Substitutions in an antibody Fv modelled against a Fis-like protein

The starting design is an antibody Fv that settles into no reliable position on its target, a putative Fis-like DNA-binding protein from Xanthomonadaceae. Nothing here is measured experimentally; structures and binding effects alike are computational predictions.

Target sequence: MRRYLRDLDGCDADDVYEIVLREMEIPLFVEVLNHCEGNQSRAAAMLGIHRATLRKKLKEYGISA

Starting design: VH: EVQLVQSGAEVKKPGASVKVSCKASGYTFIKYAIHWVRQAPGQGLEWIGYISILLGRITYRRKFQGRVTMTADTSTSTVYMELSSLRSEDTAVYYCARAGPGGAGYGPLDYWGQGTLVTVSS VL: DVQVTQSPSSLSASVGDRVTITCRSSQSINRKVKLLWLSWYLHKPGKAPQLLIYEASKRASGVPDRFSGSGSGTDFTLTISSLQPEDFATYYCQQYDSDTWTFGQGTKVEIK

A model of the two together, with the target as the first chain:
């Protein structure tokens, strides 16, 4: 991460938090949902987030379960 | 204006390697992944792989694993794809394309380079 | 490996016609997670491909509203409501499945 932030110096960087979050969350949510066989309540518990939060993010990312 | 400008056409012999460049401009280079896609004569589009520059993550289609290498140079905003052990069936137009904002690294291919013809013949 | 099959492989049509192209994955149905990550591209010889539809149904910037996409799971459809002269091209769907992106074989739309 530190090297990537140095690479952003001298560029118009914005939304780094959201970019990194999406890059990590999308594969994470797909893997956890597959593990939980599409059960969003189990997936949310495994992820340590509220199920409404997971549902909102899944809709944003184009993931259906 | 987002642009992806690729290196010029190449003619190679079987067994050689080719390295195609893709220079990006008009956006923050490291925030978007670059995919490589090819089209052999008379054939459809074939996905080769992608590189996520921000996270340094690279994925190759299995059929190319071991023959393809993707790299990025942030100082020149350029991505490279090298294909080794060339065969006649590798003759194709090779495209680079940027993954769009709908999913960083996993988004649709919203901007494409002009294509690079690689011809492999004896 | 998952196959992605477009139908038809080619068609002839006139300006003003309604055109429908389908995209189907051969994937086994035992997964509960469905990605709407299906995109449609237009490709003319000598030009780079152009994104038309992403996430199954969202039009890319600058794409006319005569293009629409629908579907989910393994079955997706591109519809051109009234074909224009510039729409004669080859159309490709692209689907994400398991760690790979796969293009359909293409549908060539030709002038009748």
């Amino acid at each position: 991460m530190r090297r990537y932030l140095r690479d952003l110096d001298g560029c118009d960087a914005d939304d780094v938090y959201e970019i990194v979050l999406r890059e990590m969350e999308i594969p994470l949510f797909v893997e956890v949902l597959n593990h939980c066989e599409g059960n969003q309540s189990r997936a949310a518990a495994m992820l340590g987030i509220h199920r409404a939060t997971l549902r909102k993010k899944l809709k944003e990312y184009g993931i259906s379960a | 204006e987002v642009q992806l400008v690729q290196s010029g056409a190449e003619v190679k012999k079987p067994g050689a390697s080719v390295k195609v460049s893709c220079k990006a401009s008009g956006y923050t280079f490291i925030k978007y992944a670059i995919h490589w896609v090819r089209q052999a004569p008379g054939q459809g589009l074939e996905w080769i792989g992608y590189i996520s520059i921000l996270l340094g993550r690279i994925t190759y289609r299995r059929k190319f694993q071991g023959r393809v290498t993707m790299t990025a140079d942030t100082s020149t905003s350029t991505v490279y794809m090298e294909l080794s052990s060339l065969r006649s069936e590798d003759t194709a137009v090779y495209y680079c394309a940027r993954a769009g904002p709908g999913g960083a690294g996993y988004g649709p291919l919203d901007y494409w380079g002009q294509g690079t013809l690689v011809t492999v013949s004896s | 490996d998952v196959q992605v099959t477009q139908s038809p492989s080619s068609l002839s049509a006139s300006v003003g016609d309604r055109v429908t192209i389908t995209c189907r994955s051969s994937q086994s149905i035992n997964r509960k997670v469905k990605l709407l990550w299906l995109s449609w591209y237009l490709h003319k010889p000598g030009k780079a491909p152009q994104l038309l539809i992403y996430e199954a149904s969202k039009r890319a910037s600058g794409v006319p509203d005569r293009f629409s996409g629908s579907g989910s799971g393994t079955d997706f459809t591109l519809t051109i409501s009234s074909l224009q002269p510039e729409d004669f091209a080859t159309y490709y769907c692209q689907q994400y499945d398991s760690d790979t992106w796969t293009f359909g074989q293409g549908t060539k739309v030709e002038i009748k």

Numbering is sequential along each chain and follows no antibody scheme. Antibody residues are marked heavy or light, and all other numbered residues belong to the target.

1. This mutant has leucine in place of light Ser98, in CDR-L3, whose contacts cannot be assigned in the uncertain starting complex. Relative to the starting design, it is predicted to be a better binder. The leucine rests against target Pro27 and Val30, and covering this nonpolar patch of helix probably helps seat the antibody. The mutant becomes the working design, on which substitutions are tried until a better mutant replaces it.

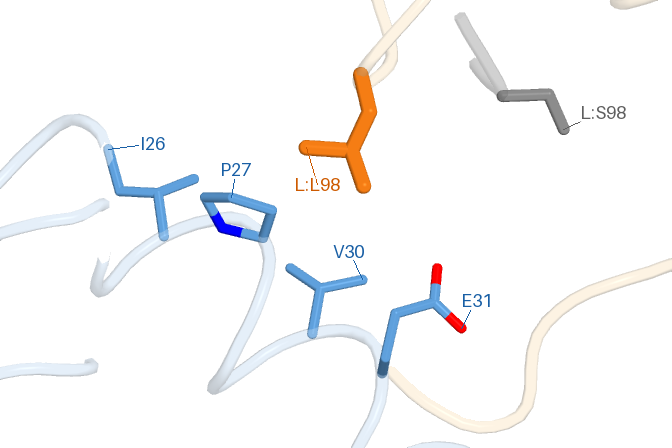
Leucine (orange) in place of light Ser98 (gray, from the old binder laid onto the new pose), with target Ile26, Pro27, Val30 and Glu31 in blue. Only one of the repeated predictions is pictured each time, with dashes for its possible hydrogen bonds; the discussion ignores those that don't recur across predictions.

2. Proline goes in place of heavy Ile53, a CDR-H2 residue with no consistent target contact. In the prediction, the substitution seems binding-neutral. Proline also stays clear of the target, which may explain the indifference, although light Val33 loses contact with Ala65. The working design is unchanged.

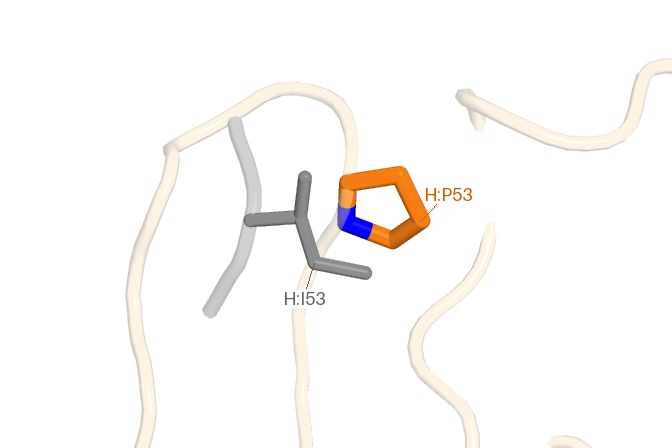
Proline in place of heavy Ile53, with no target residue near enough to draw.

3. Tyrosine in place of light Lys32, in CDR-L1, is paired with arginine in place of light Leu98. The lysine lies against Asn34 and Glu37, with a backbone hydrogen bond to Asn34, and the leucine covers Pro27 and Val30. The mutant's computed binding parallels that of the working design. Tyrosine touches the same neighbours without that bond, while arginine finds no lasting partner. Light Asn30 and light Val33 engage Asn34, the latter leaving Ala65. Gains around Asn34 may offset the missing leucine. Neither substitution is kept.

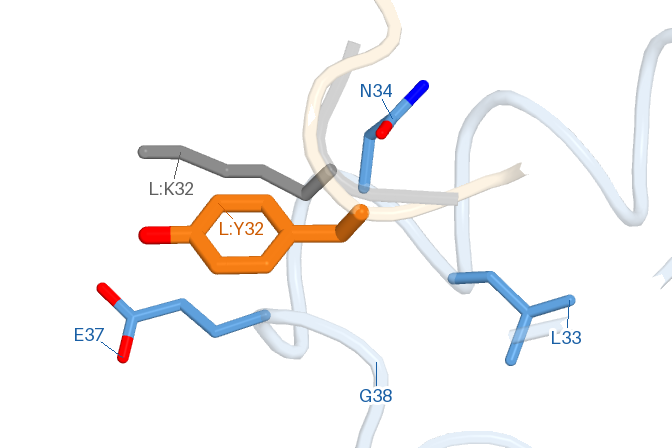
Tyrosine in place of light Lys32, with target Leu33, Asn34, Glu37 and Gly38.

4. This mutant has phenylalanine in place of heavy Gly102, in CDR-H3, and valine in place of light Trp37, in CDR-L1. The glycine grazes Ile19 and Arg22; the tryptophan meets Ile26 and Gly62 and hydrogen-bonds to the Tyr61 backbone. The prediction is one of no clear difference. Phenylalanine lies along Asp15, Glu18 and Arg22, with a backbone hydrogen bond to Arg22, whereas the small valine falls out of contact. Other contacts shift on both chains, and gains and losses plausibly cancel. The pair is set aside.

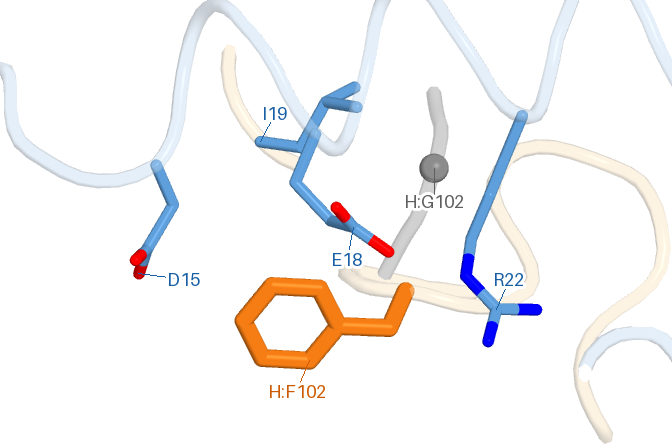
Phenylalanine in place of heavy Gly102, with target Asp15, Glu18, Ile19 and Arg22.

5. Leucine goes in place of heavy Gly103, isoleucine in place of heavy Tyr106, and arginine in place of light Lys34. In CDR-H3, the glycine skims Ile19 and the tyrosine leans on Ile26; in CDR-L1, the lysine's backbone hydrogen-bonds to that of Ser64. Where these substitutions are made, predicted affinity is preserved. Leucine takes up contact with Ile26 as isoleucine nearly gives it up, perhaps an even trade. Arginine keeps the backbone bond and also rests against Ser64. None is carried forward.

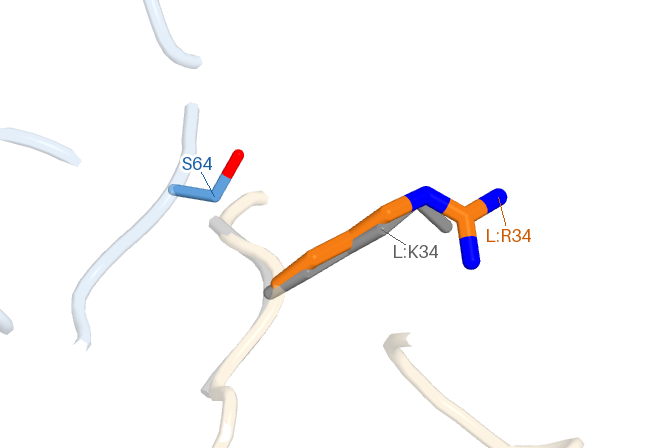
Arginine in place of light Lys34, beside target Ser64.

6. This mutant combines phenylalanine in place of heavy Tyr106, lysine in place of light Arg31, and glutamate in place of light Leu36. The tyrosine contacts Ile26, the arginine touches Val30 and forms a salt bridge with Glu31, and the leucine adjoins Gly62, bonded backbone to backbone. For this combination, modelled binding is steady. Phenylalanine and glutamate reproduce the old contacts, but lysine disengages, and neighbouring light Lys32 lets go of Asn34. The tyrosine hydroxyl and the salt bridge appear dispensable here. The working design stands.

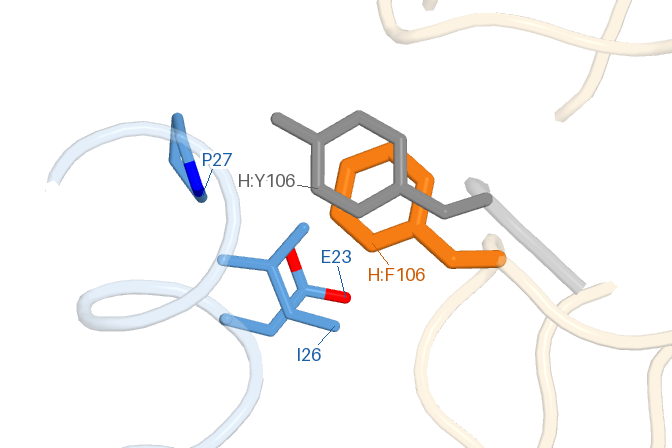
Phenylalanine in place of heavy Tyr106, with target Glu23, Ile26 and Pro27.

7. Phenylalanine goes in place of light Leu35, which touches Ile63 from CDR-L1. Relative to the working design, this gives an equivalent binder in the prediction. The ring reaches Val30 as well as Ile63, but light Lys32 parts from Asn34 and light Val33 from Ala65, possibly cancelling the gain. The mutant is not adopted.

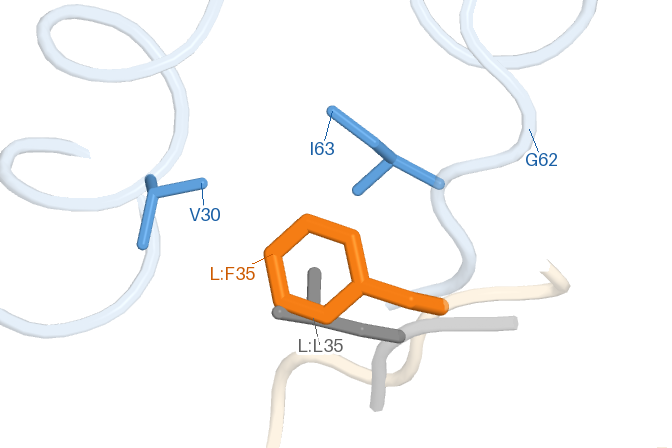
Phenylalanine in place of light Leu35, with target Val30, Gly62 and Ile63.

8. This mutant has phenylalanine in place of heavy Leu55, in CDR-H2, proline in place of heavy Ala104, in CDR-H3, and tyrosine in place of light Lys32. Both original heavy residues contact Glu23, and the lysine meets Asn34 and Glu37. Together the substitutions seem to help predicted binding. Phenylalanine spreads across Tyr4, Ile19, Val20 and Glu23, with a backbone hydrogen bond to Tyr4. Proline only brushes Glu23, tyrosine stays against Asn34 and Glu37, and light Asn30 gains a hydrogen bond to Asn34. Burial of the phenylalanine in a largely hydrophobic patch is a plausible cause, though this mutant does not isolate it. All three enter the working design.

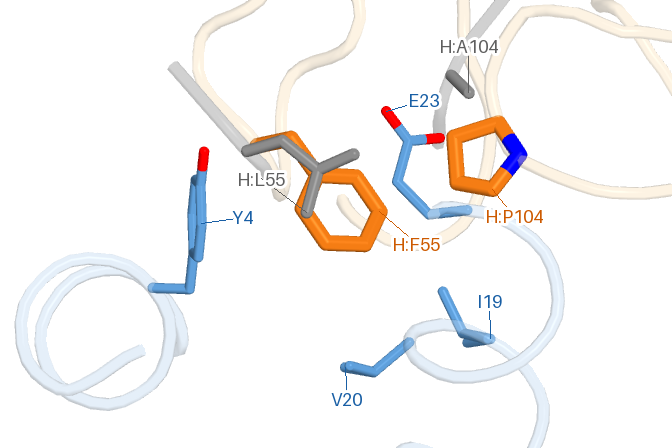
Phenylalanine in place of heavy Leu55 and proline in place of heavy Ala104, with target Tyr4, Ile19, Val20 and Glu23.

9. Isoleucine goes in place of heavy Phe55, which spans Tyr4, Ile19, Val20 and Glu23. The mutant underperforms the working design in computed binding. Isoleucine retains Val20 and Glu23 but misses Tyr4 and Ile19, suggesting that the ring's reach matters beyond hydrophobicity alone. Phenylalanine stays.

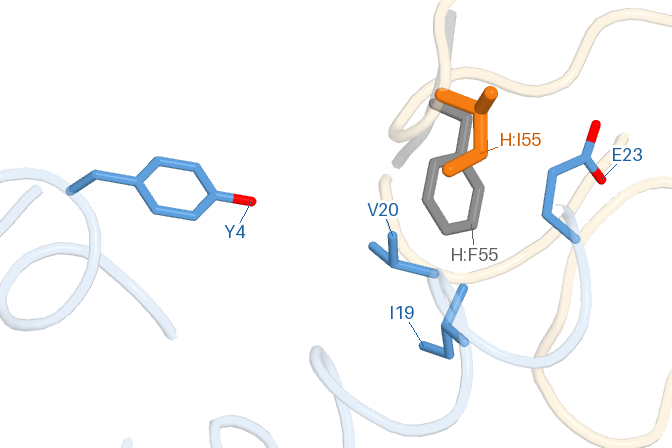
Isoleucine in place of heavy Phe55, with target Tyr4, Ile19, Val20 and Glu23.

10. Isoleucine goes in place of light Leu98, which covers Pro27 and Val30. The predicted result is worse binding. Isoleucine holds only Pro27, although heavy Tyr106 picks up Glu23. Branching nearer the backbone may fit this patch less well. Lost contact need not be the whole explanation, since arginine here was tolerated alongside a second substitution in mutant 3. Leucine stays.

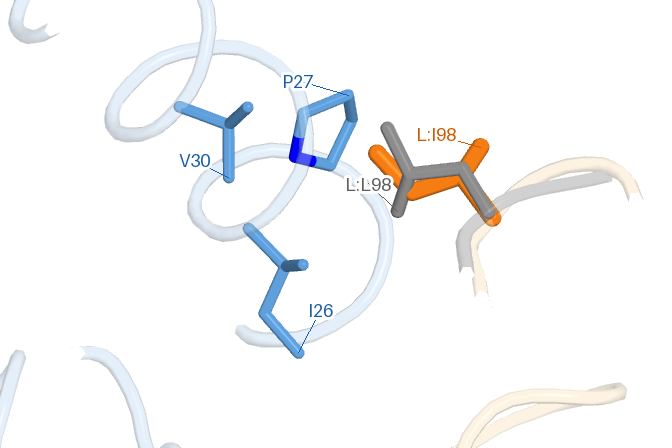
Isoleucine in place of light Leu98, with target Ile26, Pro27 and Val30.

11. Tyrosine goes in place of light Asn30, a CDR-L1 residue hydrogen-bonded to Asn34. With this substitution, predicted affinity climbs. Tyrosine lies across target Val30, Glu31 and Asn34 and hydrogen-bonds to Glu31. Light Arg31 and light Val33 also engage Asn34, and heavy Ile30 reaches Asp7. A broad ring with a polar tip probably suits this partly nonpolar, partly charged stretch of helix. The substitution joins the working design.

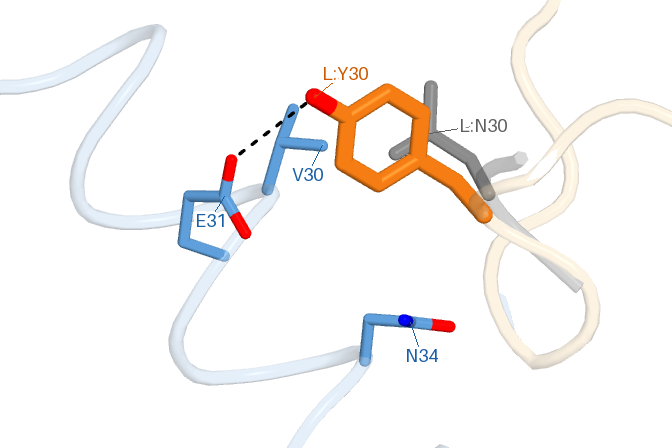
Tyrosine in place of light Asn30, with target Val30, Glu31 and Asn34.

12. This mutant has leucine in place of heavy Phe55, glutamate in place of light Arg31, and lysine in place of light Tyr32. The phenylalanine occupies the patch around Val20, both light residues make backbone hydrogen bonds to Asn34, and the tyrosine also rests on Asn34 and Glu37. The combination seems to hurt modelled binding. Leucine touches only Glu23, glutamate scarcely meets Asn34, and lysine keeps the bond and Glu37 but no longer lies against Asn34. Smaller contact surfaces, and perhaps a new negative charge near an acidic region, could each contribute. The mutant is dropped.

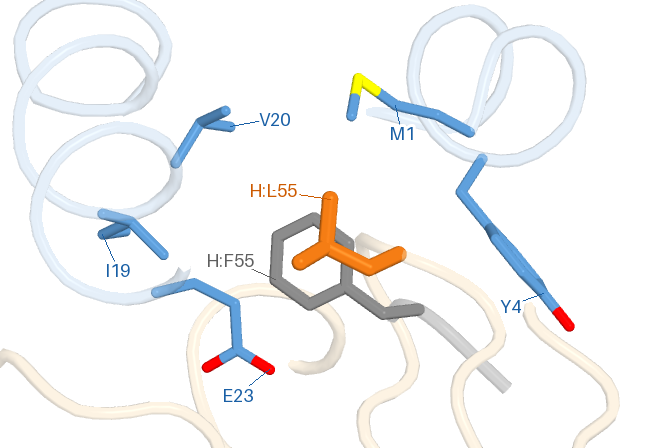
Leucine in place of heavy Phe55, with target Met1, Tyr4, Ile19, Val20 and Glu23.

13. Tryptophan goes in place of heavy Leu54, which contacts Tyr4 from CDR-H2. For this substitution, expected binding is steady. The larger ring adds Leu8, Val16 and Ile19, while heavy Phe55 loses its backbone hydrogen bond to Tyr4. The extra burial may be paid for by disturbing that neighbour. Leucine is retained.

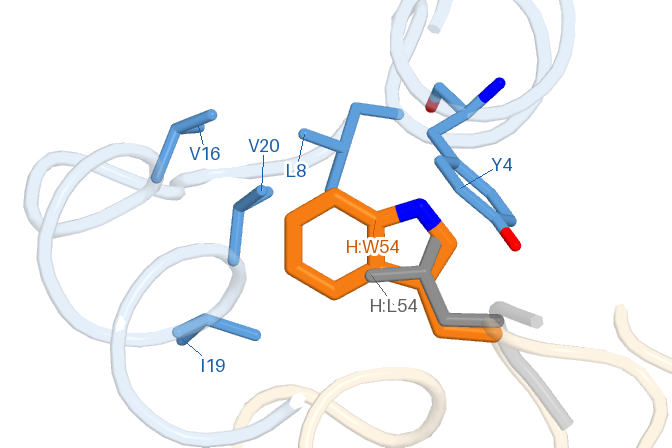
Tryptophan in place of heavy Leu54, with target Tyr4, Leu8, Val16, Ile19 and Val20.

14. Arginine goes in place of heavy Phe55, asparagine in place of light Tyr30, and glutamine in place of light Tyr32. These rings respectively cover the Val20 patch, the surface around Glu31, and Asn34 with Glu37. Relative to the working design, the mutant is predicted to be a poorer binder. Arginine forms a salt bridge with Glu23 but leaves the hydrophobic residues, and heavy Arg57 loses its own bridge to Glu23. Asparagine just grazes Asn34, while glutamine still meets Asn34 and Glu37. Trading one salt bridge for another probably cannot repay the lost aromatic contact. None is kept.

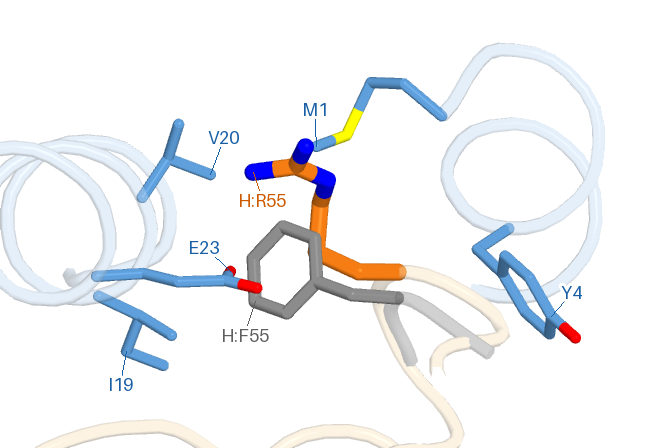
Arginine in place of heavy Phe55, with target Met1, Tyr4, Ile19, Val20 and Glu23.

15. This mutant has lysine in place of light Ile29, which skims Asn34, and phenylalanine in place of light Leu35, which touches Ile63. It outperforms the working design in computed binding. Lysine remains marginal at Asn34, phenylalanine shifts from Ile63 to Val30, and light Lys34 gains Ala65. The same phenylalanine was neutral in mutant 7, so the benefit may come from the lysine, from the altered surroundings in CDR-L1, or from both; the contacts do not settle this. Both substitutions are carried forward.

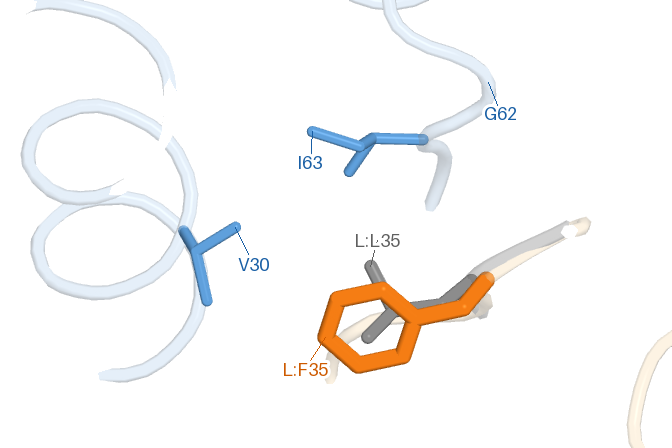
Phenylalanine in place of light Leu35, with target Val30, Gly62 and Ile63.

16. Leucine in place of heavy Phe55 is paired with threonine in place of heavy Arg57. The phenylalanine now contacts Ile19, Val20 and Glu23, and the arginine forms a salt bridge with Glu23. The prediction shows no clear difference. Leucine keeps only Glu23, and threonine has no stable partner. The contacts do not explain why these losses are tolerated, which cautions against treating the ring as indispensable. The working design is unchanged.

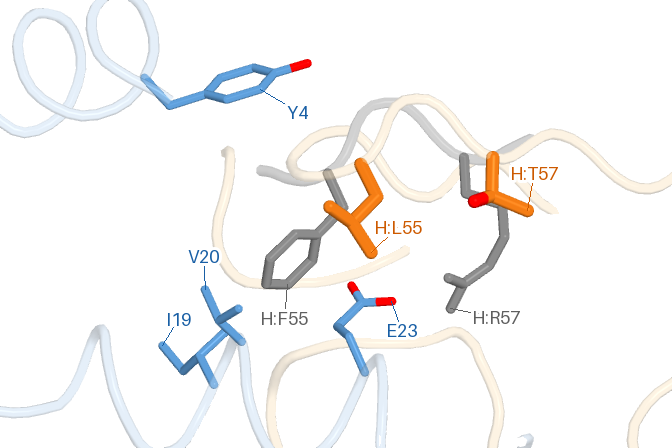
Leucine in place of heavy Phe55 and threonine in place of heavy Arg57, with target Tyr4, Ile19, Val20 and Glu23.

17. Aspartate goes in place of heavy Gly102, arginine in place of heavy Tyr106, and lysine in place of light Val33. The glycine brushes Arg22, the tyrosine leans on Ile26, and the valine sits against Leu33 and Asn34. Where these substitutions are made, predicted affinity falls sharply. Aspartate makes a backbone hydrogen bond to Arg22 and arginine stays on Ile26, but lysine loses the valine's contacts, and light Tyr30 parts from Asn34. Introducing charges beside nonpolar Ile26 and Leu33 is a likely cost, though no single substitution can be blamed. The mutant is dropped.

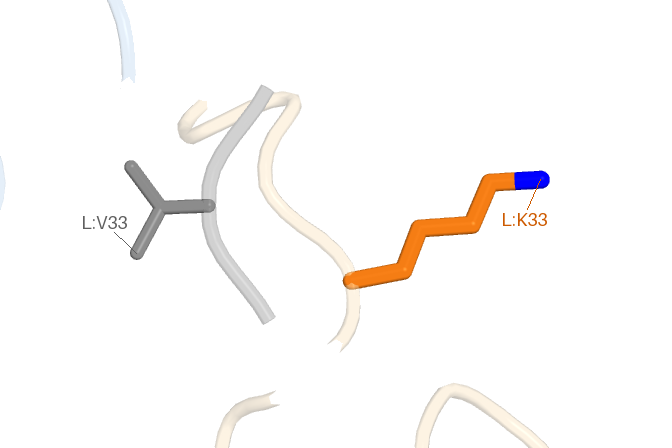
Lysine in place of light Val33, with the old binder laid onto the new pose and no target residue near enough to draw.

18. This mutant has leucine in place of heavy Phe55 and asparagine in place of light Tyr30. The phenylalanine covers Ile19, Val20 and Glu23; the tyrosine meets Val30 and Asn34 and hydrogen-bonds to Glu31. For this pair, modelled binding is lower. Leucine touches only Glu23, asparagine hydrogen-bonds to Asn34, and light Arg31 and light Val33 lose their hold on Asn34. Given mutant 16, loosening of CDR-L1 may account for much of the decline, although the two effects are not separated. Neither is kept.

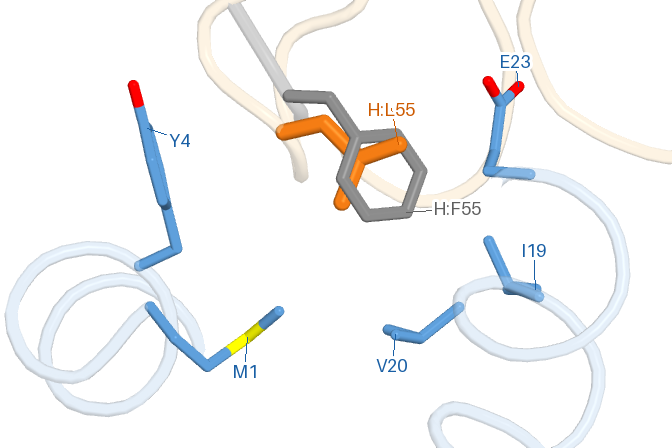
Leucine in place of heavy Phe55, with target Met1, Tyr4, Ile19, Val20 and Glu23.

The best design overall is mutant 15: VH: EVQLVQSGAEVKKPGASVKVSCKASGYTFIKYAIHWVRQAPGQGLEWIGYISILFGRITYRRKFQGRVTMTADTSTSTVYMELSSLRSEDTAVYYCARAGPGGPGYGPLDYWGQGTLVTVSS VL: DVQVTQSPSSLSASVGDRVTITCRSSQSKYRYVKFLWLSWYLHKPGKAPQLLIYEASKRASGVPDRFSGSGSGTDFTLTISSLQPEDFATYYCQQYDLDTWTFGQGTKVEIK

It differs from the start by heavy Phe55 and Pro104 and by light Lys29, Tyr30, Tyr32, Phe35 and Leu98. Its predicted binding is far better than that of the starting design, and its interface is modelled with moderate confidence.

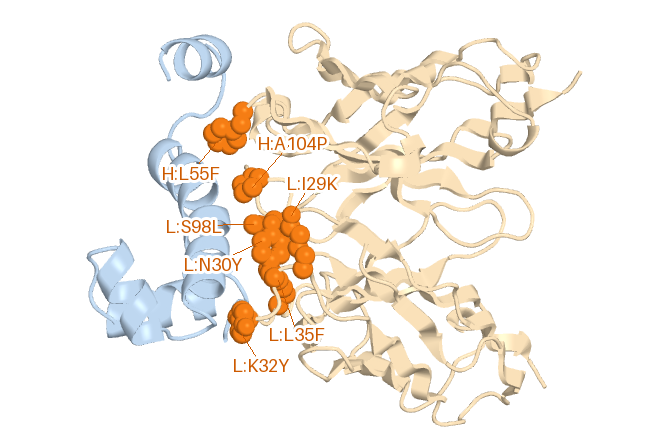
The whole final complex, with the target in pale blue, the binder in pale orange, and side chains that differ from the start as orange spheres.

The predictions favor a binder that covers the target's helical surface from Ile19 to Asn34 with well-fitted nonpolar and aromatic side chains. Single substitutions give the clearest support to leucine at light 98, over Pro27 and Val30, and tyrosine at light 30, over Val30 and Asn34 with a hydrogen bond to Glu31. Phenylalanine is favored over isoleucine at heavy 55, against Ile19, Val20 and Glu23, although leucine there is tolerated together with heavy Thr57. Around these positions, heavy Tyr106 and light Trp37 cover Ile26, light Phe35 meets Val30, and light Val33 meets Leu33. The CDR-L1 backbone hydrogen-bonds to Asn34, Gly62 and Ser64, while heavy Lys31 and heavy Arg57 pair with Asp15 and Glu23, respectively.

The predictions disfavor isoleucine at light 98 or heavy 55, removing the heavy 55 ring together with a CDR-L1 tyrosine, and placing charges at heavy 102, heavy 106 and light 33 at once. They give little reward to added bulk whose new contacts come at the expense of existing ones.